Antibody replacements against a lysozyme inhibitor LprI N-terminal domain-containing protein

The target, from Hyphomicrobiaceae: MIKMFYARSVIRPTAVAVLLALSTSAMTVSSAQAASHPSFNCRYADHITEYAICSSYWLGKLDRRMAYWFRKSMIRARHFGYARQERHEQRAWLRQRKACGGYKKCIARKYRQRIRILRNRATHV

The starting antibody Fv, numbered sequentially along each chain: VH: QVQLLQGGAGLLKPSETLSLTCAVYGGSFSGYFWSWIRQPPGKGLEWIGEIDPFGRISYNPSLESRISISVDTSKNQVFLRVRFVTAADTAVYFCSGFSNKIGGRQVSDIWGQGTMVTVSS VL: DIVMTQSPLSLPVTPGEPASISCRSSQSLEDFYGDSILVWYLQKPGQAPHLLIYLASNRFSGVPGRFSGSGSGTDFTLKISRVEVEDVGVYYCMQDFQSPATFGQGTKLEIK

The predicted pose of the binder on its target:
């Protein structure tokens, strides 16, 4: 992100999404913009952690990746009868992420750790 | 209190470009989700698009090829442009602003008064 | 697009009596964190819509306590415990879970 500061910083603070929209206005603009949004609606964010995620392209991407693997993990959890436990663990993890406050490096670390766990569960029995 | 004042042309011919302005006054422009919504006479509401506080823009896919939303932060203004209008674009157009609790602010929901736009047949 | 279906579309009510409006979505509005991204608006005659309820059940500041929202997933309800004359207008539910945001058809509440 920082090494791409010119493009991302300009886009983040000044709403110059025109460059991204122009680059993807043909057929793929929506998918690129969707990949930059987290899986939750930032409009209804009510905690500093969610705000930090909403203000960062890369944290938004990590959030969507974690949400993807959670959905995959839940498919297996329902099949094998531990869906309630998986939901409970996810809620506990969300509290751990919330404990990062607004510190983006902390939040990113929590996401990477959680993605690894969920991916392993989704692909192993 | 933050308030919205709408401006722009109300009567258009087919194929013209609709340009609407939403001026924000009485408070901070930053931290708001700015949206455009329209309502054809006697009909329901249709979401047009929004720009979030981080500059991300989302458009209704049904209109995306013809619309643009932008802001001028130095003038505290939000803009909507709709190209190649037809009679189907006849509606009251609303701008709306929303802010959440982050940063110690209360949830805020504010709407402009609406601008009637008529596209002649 | 997510289709939002309201019922009833017309709701005549005697002042002082309860009212209930149903909103159903074509798919779940529950986000990853367990919140249902469902909003209720009231549009009084000649006015812009104004927010009543967000996140299915959170009452917006200044909205009278007689208004309440409930439901999750695909099935939502707005209740008015005692309708007052000032409550007339068209009630819209809206999903803000997935772009584009989409509205129900509206429920016109009017006094018998």
């Amino acid at each position: 992100m920082i090494k791409m500061f010119y493009a991302r910083s300009v886009i983040r603070p000044t709403a110059v999404a025109v460059l991204l929209a122009l680059s993807t206005s043909a057929m793929t603009v929506s998918s690129a913009q969707a990949a930059s949004h987290p899986s939750f609606n930032c409009r209804y964010a009510d905690h500093i952690t969610e705000y930090a995620i909403c203000s960062s392209y890369w944290l938004g991407k990590l959030d969507r990746r974690m949400a993807y693997w959670f959905r995959k993990s839940m498919i297996r959890a329902r099949h094998f009868g531990y869906a309630r436990q998986e939901r409970h663990e996810q809620r506990a993890w969300l509290r751990q992420r919330k404990a990062c406050g607004g510190y983006k490096k902390c939040i990113a670390r929590k996401y990477r750790q959680r993605i690894r766990i969920l991916r392993n569960r989704a692909t192993h029995v | 209190q933050v308030q919205l004042l709408q401006g722009g042309a109300g009567l258009l011919k087919p194929s013209e470009t609709l340009s609407l302005t939403c001026a924000v006054y009485g408070g901070s422009f930053s931290g708001y989700f700015w949206s455009w919504i329209r309502q054809p006479p006697g009909k329901g509401l249709e979401w047009i698009g929004e720009i979030d506080p981080f500059g991300r823009i989302s458009y209704n896919p049904s209109l995306e090829s013809r619309i643009s939303i932008s802001v001028d932060t130095s003038k505290n203004q939000v803009f909507l442009r709709v190209r190649f209008v037809t009679a189907a674009d006849t509606a009251v157009y609303f701008c709306s602003g929303f802010s959440n609790k982050i940063g110690g602010r209360q949830v805020s929901d504010i709407w402009g008064q609406g601008t009637m736009v008529t596209v002649s047949s | 697009d997510i289709v939002m279906t309201q019922s009833p579309l017309s709701l005549p009510v005697t002042p002082g009596e309860p009212a209930s409006i149903s909103c159903r979505s074509s798919q779940s509005l529950e986000d990853f964190y367990g919140d249902s991204i469902l909003v209720w608006y009231l549009q009084k005659p000649g006015q812009a819509p104004h927010l009543l309820i967000y996140l299915a059940s959170n009452r917006f500041s200044g909205v009278p306590g007689r208004f309440s929202g409930s439901g999750s997933g695909t099935d939502f309800t707005l209740k008015i415990s005692r309708v007052e004359v000032e409550d007339v207008g068209v009630y819209y539910c809206m999903q803000d879970f997935q772009s584009p945001a989409t509205f129900g058809q509206g429920t016109k509440l009017e006094i018998k």

Every structure and outcome here is a computational prediction rather than a measurement.

Q: What does heavy-chain p.Phe98Met + p.Lys101Asn do to the starting design, our first reference?

A: The pair is predicted to be deleterious. In CDR-H3, Met98 lies against target Arg43 and Tyr44 as phenylalanine did, but Asn101 only grazes target Asp46, which lysine leaned on. Losing either the ring or a positive charge beside an acid could be responsible.

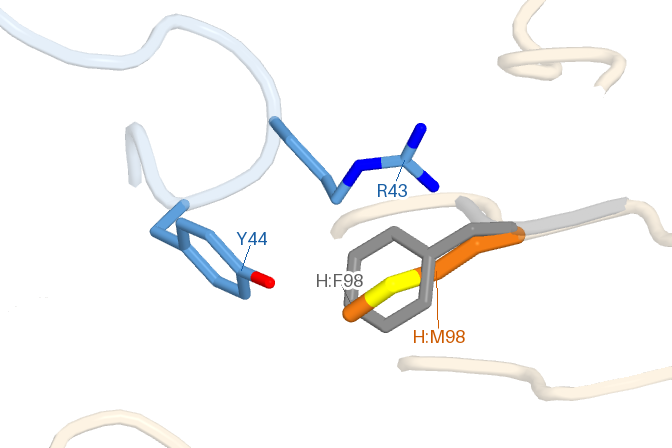
Heavy-chain p.Phe98Met by target Arg43 and Tyr44, with the old side chain gray, the new one orange and target residues blue. Here and below, any dashes link polar atoms that lie close in one sampled model; the discussion ignores those that don't recur across predictions.

Q: How does heavy-chain p.Phe54Gln fare?

A: Predicted affinity is lower. In CDR-H2, Phe54 rests on target Tyr51, Cys54 and Ser55, whereas glutamine merely brushes Ala35 and Cys54 in a different pose. This helical patch seems to prefer a hydrophobic ring to a flexible amide.

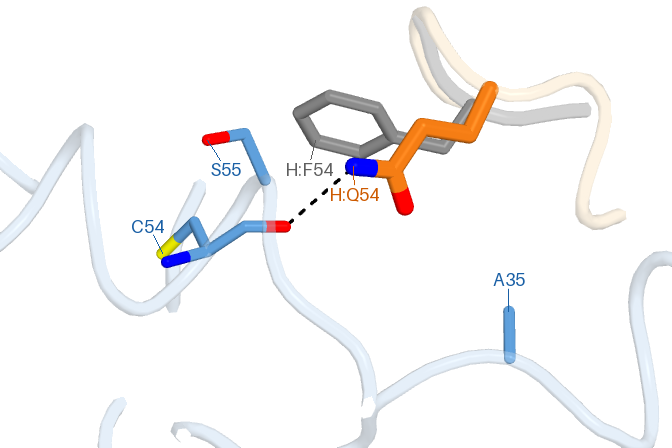
Heavy-chain p.Phe54Gln with target Ala35, Cys54 and Ser55.

Q: What about light-chain p.Tyr33Trp + p.Met94Phe?

A: The result is a large predicted loss. In the reference, Tyr33 of CDR-L1 nestles against target Phe40, Leu94 and Arg97, hydrogen-bonding to the last, while Met94 of CDR-L3 skims target Tyr44. The variant cannot be placed reliably, so crowding by either larger side chain is only a guess.

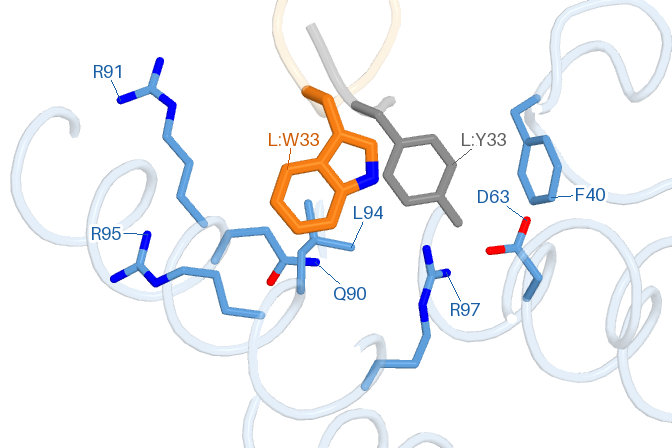
Light-chain p.Tyr33Trp laid onto the reference pose, near target Phe40, Leu94 and Arg97.

Q: Where does light-chain p.Tyr33Phe + p.Leu55Tyr rank?

A: It ranks worse. Lacking a hydroxyl, Phe33 loses the hydrogen bond to target Arg97 and packs only against Leu94. In CDR-L2, Tyr55 hardly reaches target Tyr44, which leucine covered. The pose shifts and neighbouring light-chain contacts fall away, so either replacement may contribute.

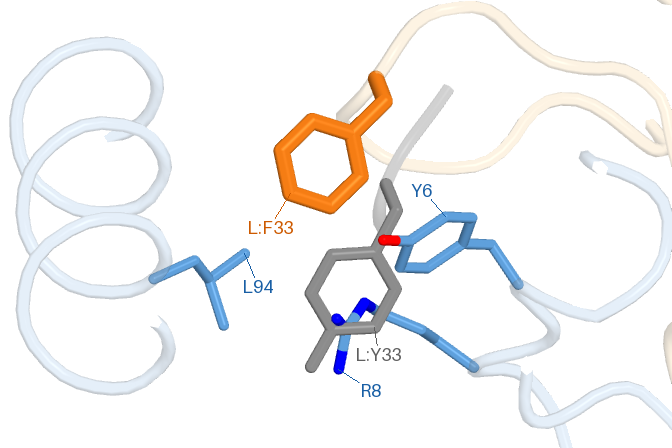
Light-chain p.Tyr33Phe with target Tyr6, Arg8 and Leu94.

Q: What follows from heavy-chain p.Phe33Tyr + p.Asp52Glu?

A: These are predicted to be harmful together. In CDR-H1, Phe33 covers target Cys42 and Arg43, but tyrosine keeps only Arg43. In CDR-H2, Glu52 grazes target His37, where aspartate had no lasting contact. Heavy-chain Phe54 and Arg56 also lose contacts with target Cys54, suggesting that the added bulk displaces CDR-H2.

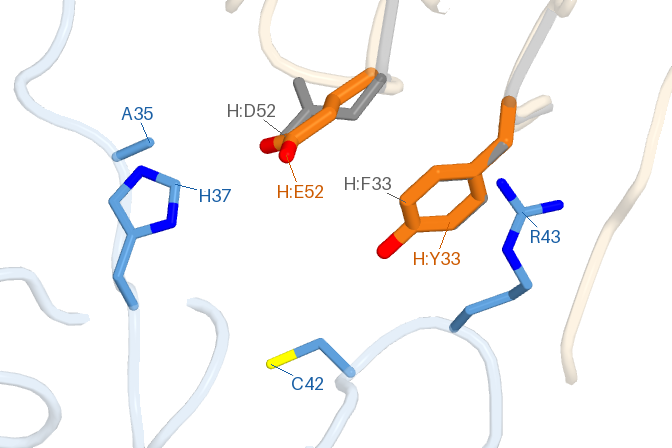
Heavy-chain p.Phe33Tyr + p.Asp52Glu with target Ala35, His37, Cys42 and Arg43.

Q: What is the effect of light-chain p.Asp96Tyr?

A: It is predicted to be strongly deleterious. In CDR-L3, Asp96 forms a salt bridge with target Arg43 and hydrogen bonds with Asn41 and Tyr44. Tyrosine yields no trustworthy pose, probably because a bulky, uncharged ring fits this polar network poorly.

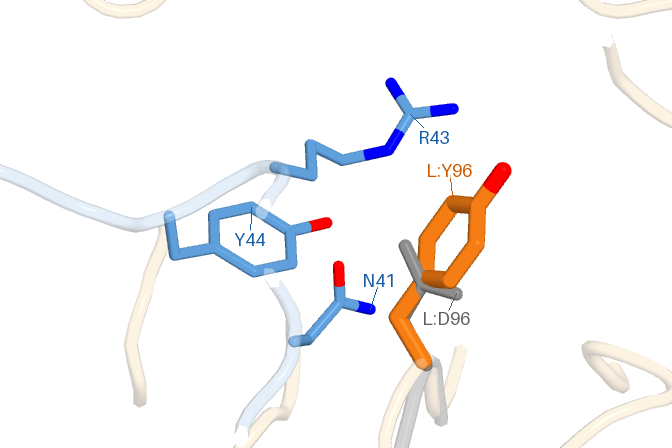
Light-chain p.Asp96Tyr laid onto the reference pose, near target Asn41, Arg43 and Tyr44.

Q: How does light-chain p.Phe32Val compare?

A: It is predicted to be beneficial and becomes the reference. In CDR-L1, phenylalanine lay against target Met66, Ala67, Phe70 and Gln90, while valine sits on Ala67, Phe70 and Arg71. A compact hydrophobic group may seat better on this helix. As the pose shifts, heavy-chain Arg56 also gains a hydrogen bond to target Ser36.

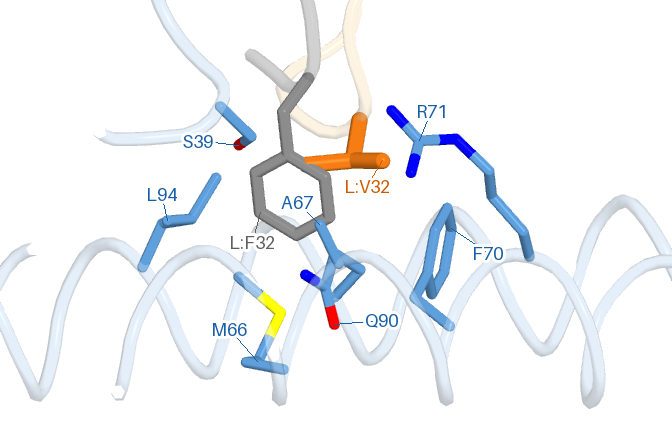
Light-chain p.Phe32Val near target Met66, Ala67, Phe70, Arg71 and Gln90.

Q: What happens with heavy-chain p.Gly31Lys + light-chain p.Ile37Leu?

A: Predicted affinity is higher, and both enter the reference. Heavy-chain position 31, in CDR-H1, makes no steady contact before or after. In CDR-L1, Leu37 keeps isoleucine's packing on target Tyr44 and adds Asn41, perhaps through its different branching. Yet light-chain Asp96 loses its salt bridge and an Asn41 hydrogen bond, and the new bond to target Ser36 disappears, so contacts explain the gain only partly.

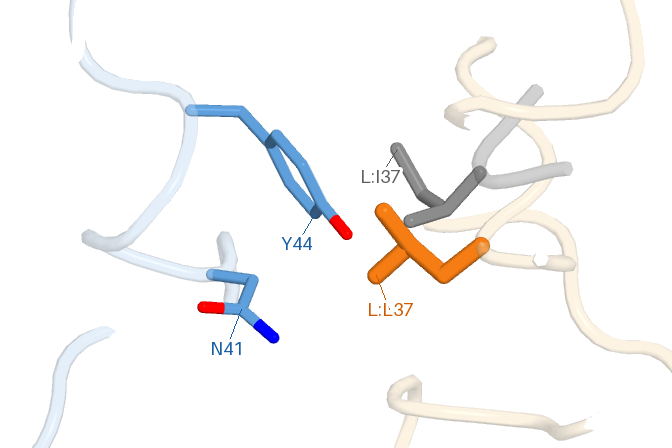
Light-chain p.Ile37Leu with target Asn41 and Tyr44.

Q: What comes of heavy-chain p.Glu50Trp + p.Arg56Leu + p.Asn100Ile?

A: The trio ranks far worse, in a different pose. In CDR-H2, Trp50 trades a salt bridge with target Arg43 for packing, and Leu56 meets target Ala35 instead of His37 and the Cys54 backbone. In CDR-H3, Ile100 rests on target Tyr44, whereas asparagine bonded to the Cys42 backbone. Hydrophobic contact appears a poor substitute for these polar links, though the individual costs are unknown.

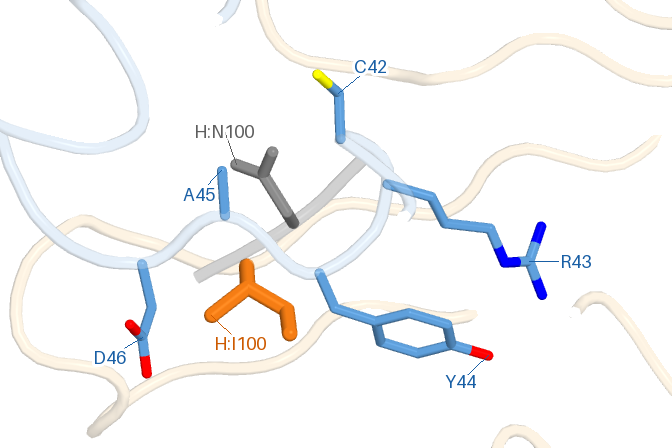
Heavy-chain p.Asn100Ile beside target Cys42, Arg43, Tyr44, Ala45 and Asp46.

Q: How about heavy-chain p.Asn100Arg + light-chain p.Tyr33Arg?

A: This brings a predicted loss. Heavy-chain Arg100 bonds to the backbone of target Tyr44 instead of Cys42. Light-chain Arg33 keeps target Phe40 and forms a salt bridge with Glu50, but gives up Leu94 and the hydrogen bonds that tyrosine now makes to Asp63 and Arg97. The new charge pair apparently does not repay what is lost.

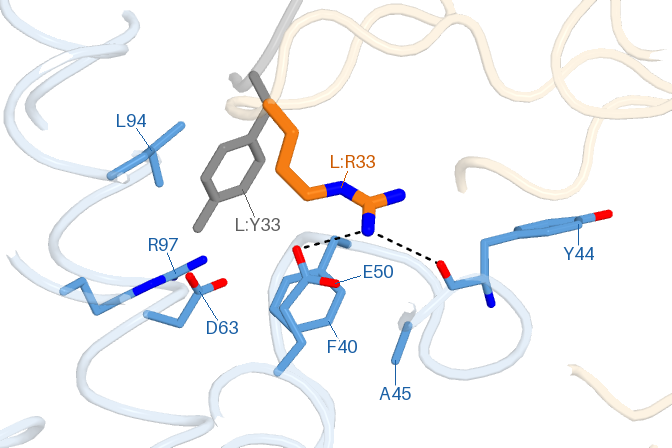
Light-chain p.Tyr33Arg near target Phe40, Glu50, Asp63, Leu94 and Arg97.

Q: What does heavy-chain p.Ser58Asp + light-chain p.Asp35Lys + light-chain p.Asp96Glu do?

A: The set is predicted to be helpful and joins the reference. In CDR-H2, Asp58 keeps serine's hydrogen bond to target His37 and adds packing. In CDR-L1, Lys35 brushes target Tyr44, where aspartate made no steady contact. Light-chain Glu96 restores the salt bridge to target Arg43, plausibly through its longer reach, while keeping bonds to Asn41 and Tyr44. No one replacement can be given the credit.

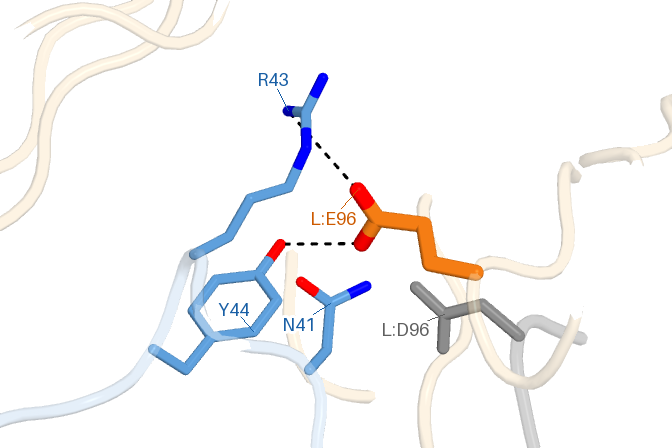
Light-chain p.Asp96Glu with target Asn41, Arg43 and Tyr44.

Q: How does heavy-chain p.Ser99Gln + light-chain p.Asp31Asn + light-chain p.Leu37Gln fare?

A: Predicted affinity is lower. Heavy-chain position 99, in CDR-H3, still has no lasting contact, and light-chain position 31, in CDR-L1, still skims target Ser39 and Phe40. Light-chain Gln37, however, leaves target Tyr44 and scarcely meets Asn41, and the Glu96 backbone loses its bond to that asparagine. Removing leucine's hydrophobic cover is a plausible cause.

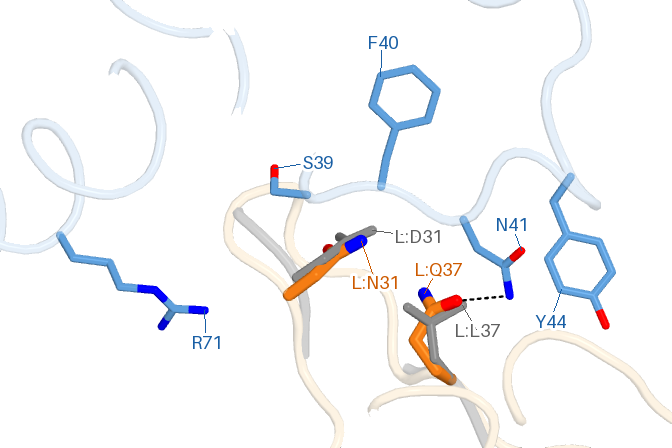
Light-chain p.Leu37Gln + p.Asp31Asn near target Ser39, Phe40, Asn41 and Tyr44.

Q: What results from heavy-chain p.Phe54Leu + light-chain p.Tyr33Ser + light-chain p.Glu96Lys?

A: A large predicted loss follows, with no dependable pose. The heavy chain loses the ring that lay on target Tyr51, and the light chain loses the one between target Phe40 and Leu94. Lysine also puts positive charge where glutamate paired with target Arg43. Any of these could contribute.

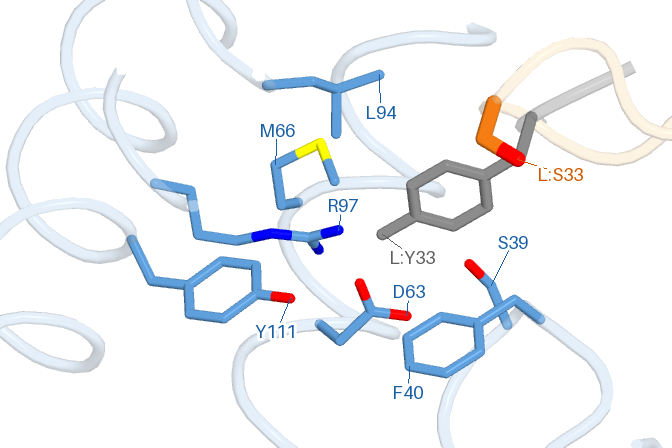
Light-chain p.Tyr33Ser laid onto the reference pose, near target Phe40, Asp63, Leu94 and Arg97.

Q: Where does light-chain p.Tyr33Phe + p.Glu96Leu land?

A: It ranks far worse. Phe33 still lies against target Phe40 and Leu94 but makes no hydrogen bonds to Asp63 or Arg97. Leu96 keeps its backbone bond to target Asn41 and packs against Arg43 and Tyr44, without the salt bridge or the Tyr44 hydrogen bond. Much of the packing survives, which suggests that the polar groups matter.

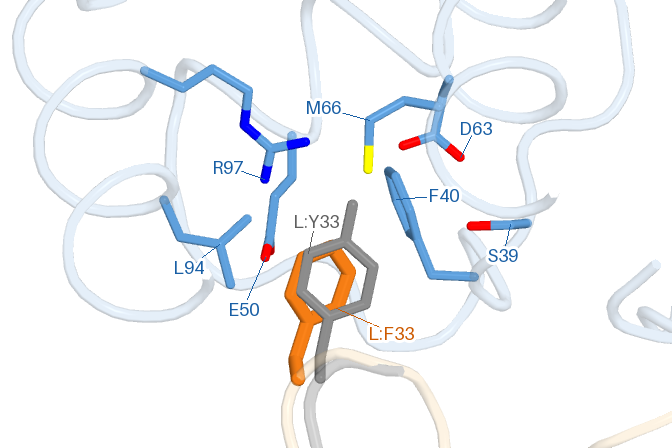
Light-chain p.Tyr33Phe near target Phe40, Asp63, Leu94 and Arg97.

The best design is the reference from round 11, which ranks far better than the start and has a confidently predicted interface. It carries heavy-chain p.Gly31Lys + p.Ser58Asp and light-chain p.Phe32Val + p.Asp35Lys + p.Ile37Leu + p.Asp96Glu.

Its sequence: VH: QVQLLQGGAGLLKPSETLSLTCAVYGGSFSKYFWSWIRQPPGKGLEWIGEIDPFGRIDYNPSLESRISISVDTSKNQVFLRVRFVTAADTAVYFCSGFSNKIGGRQVSDIWGQGTMVTVSS VL: DIVMTQSPLSLPVTPGEPASISCRSSQSLEDVYGKSLLVWYLQKPGQAPHLLIYLASNRFSGVPGRFSGSGSGTDFTLKISRVEVEDVGVYYCMQEFQSPATFGQGTKLEIK

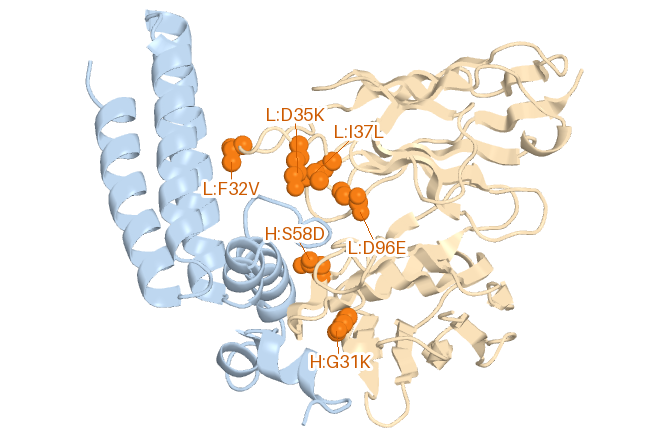
The whole final complex, with the target pale blue, the binder pale orange and side chains that differ from the start as orange spheres.

The predictions favor a binder built around the target loop bearing Arg43 and Tyr44. The arginine is met by acids at heavy-chain 50 and light-chain 96, a hydrogen bond from heavy-chain Ser35, and the rings of heavy-chain Phe33 and Phe98. The tyrosine suits hydrophobic cover from light-chain Leu37 and Leu55, while heavy-chain Asn100 bonds to the loop's backbone.

On the flanks, the predictions favor phenylalanine at heavy-chain 54 against target Tyr51, polar heavy-chain Arg56 and Asp58 by target His37, and compact valine at light-chain 32 against target Ala67 and Phe70. Light-chain 33 appears to need tyrosine, with its ring for target Phe40 and Leu94 and its hydroxyl for Asp63 and Arg97.

They disfavor losing the acid at light-chain 96, putting glutamine on the hydrophobic patches, and exchanging polar anchors for hydrophobic bulk. Only the replacements at heavy-chain 54 and light-chain 32 and 96 include any tried alone, so the other preferences are less certain.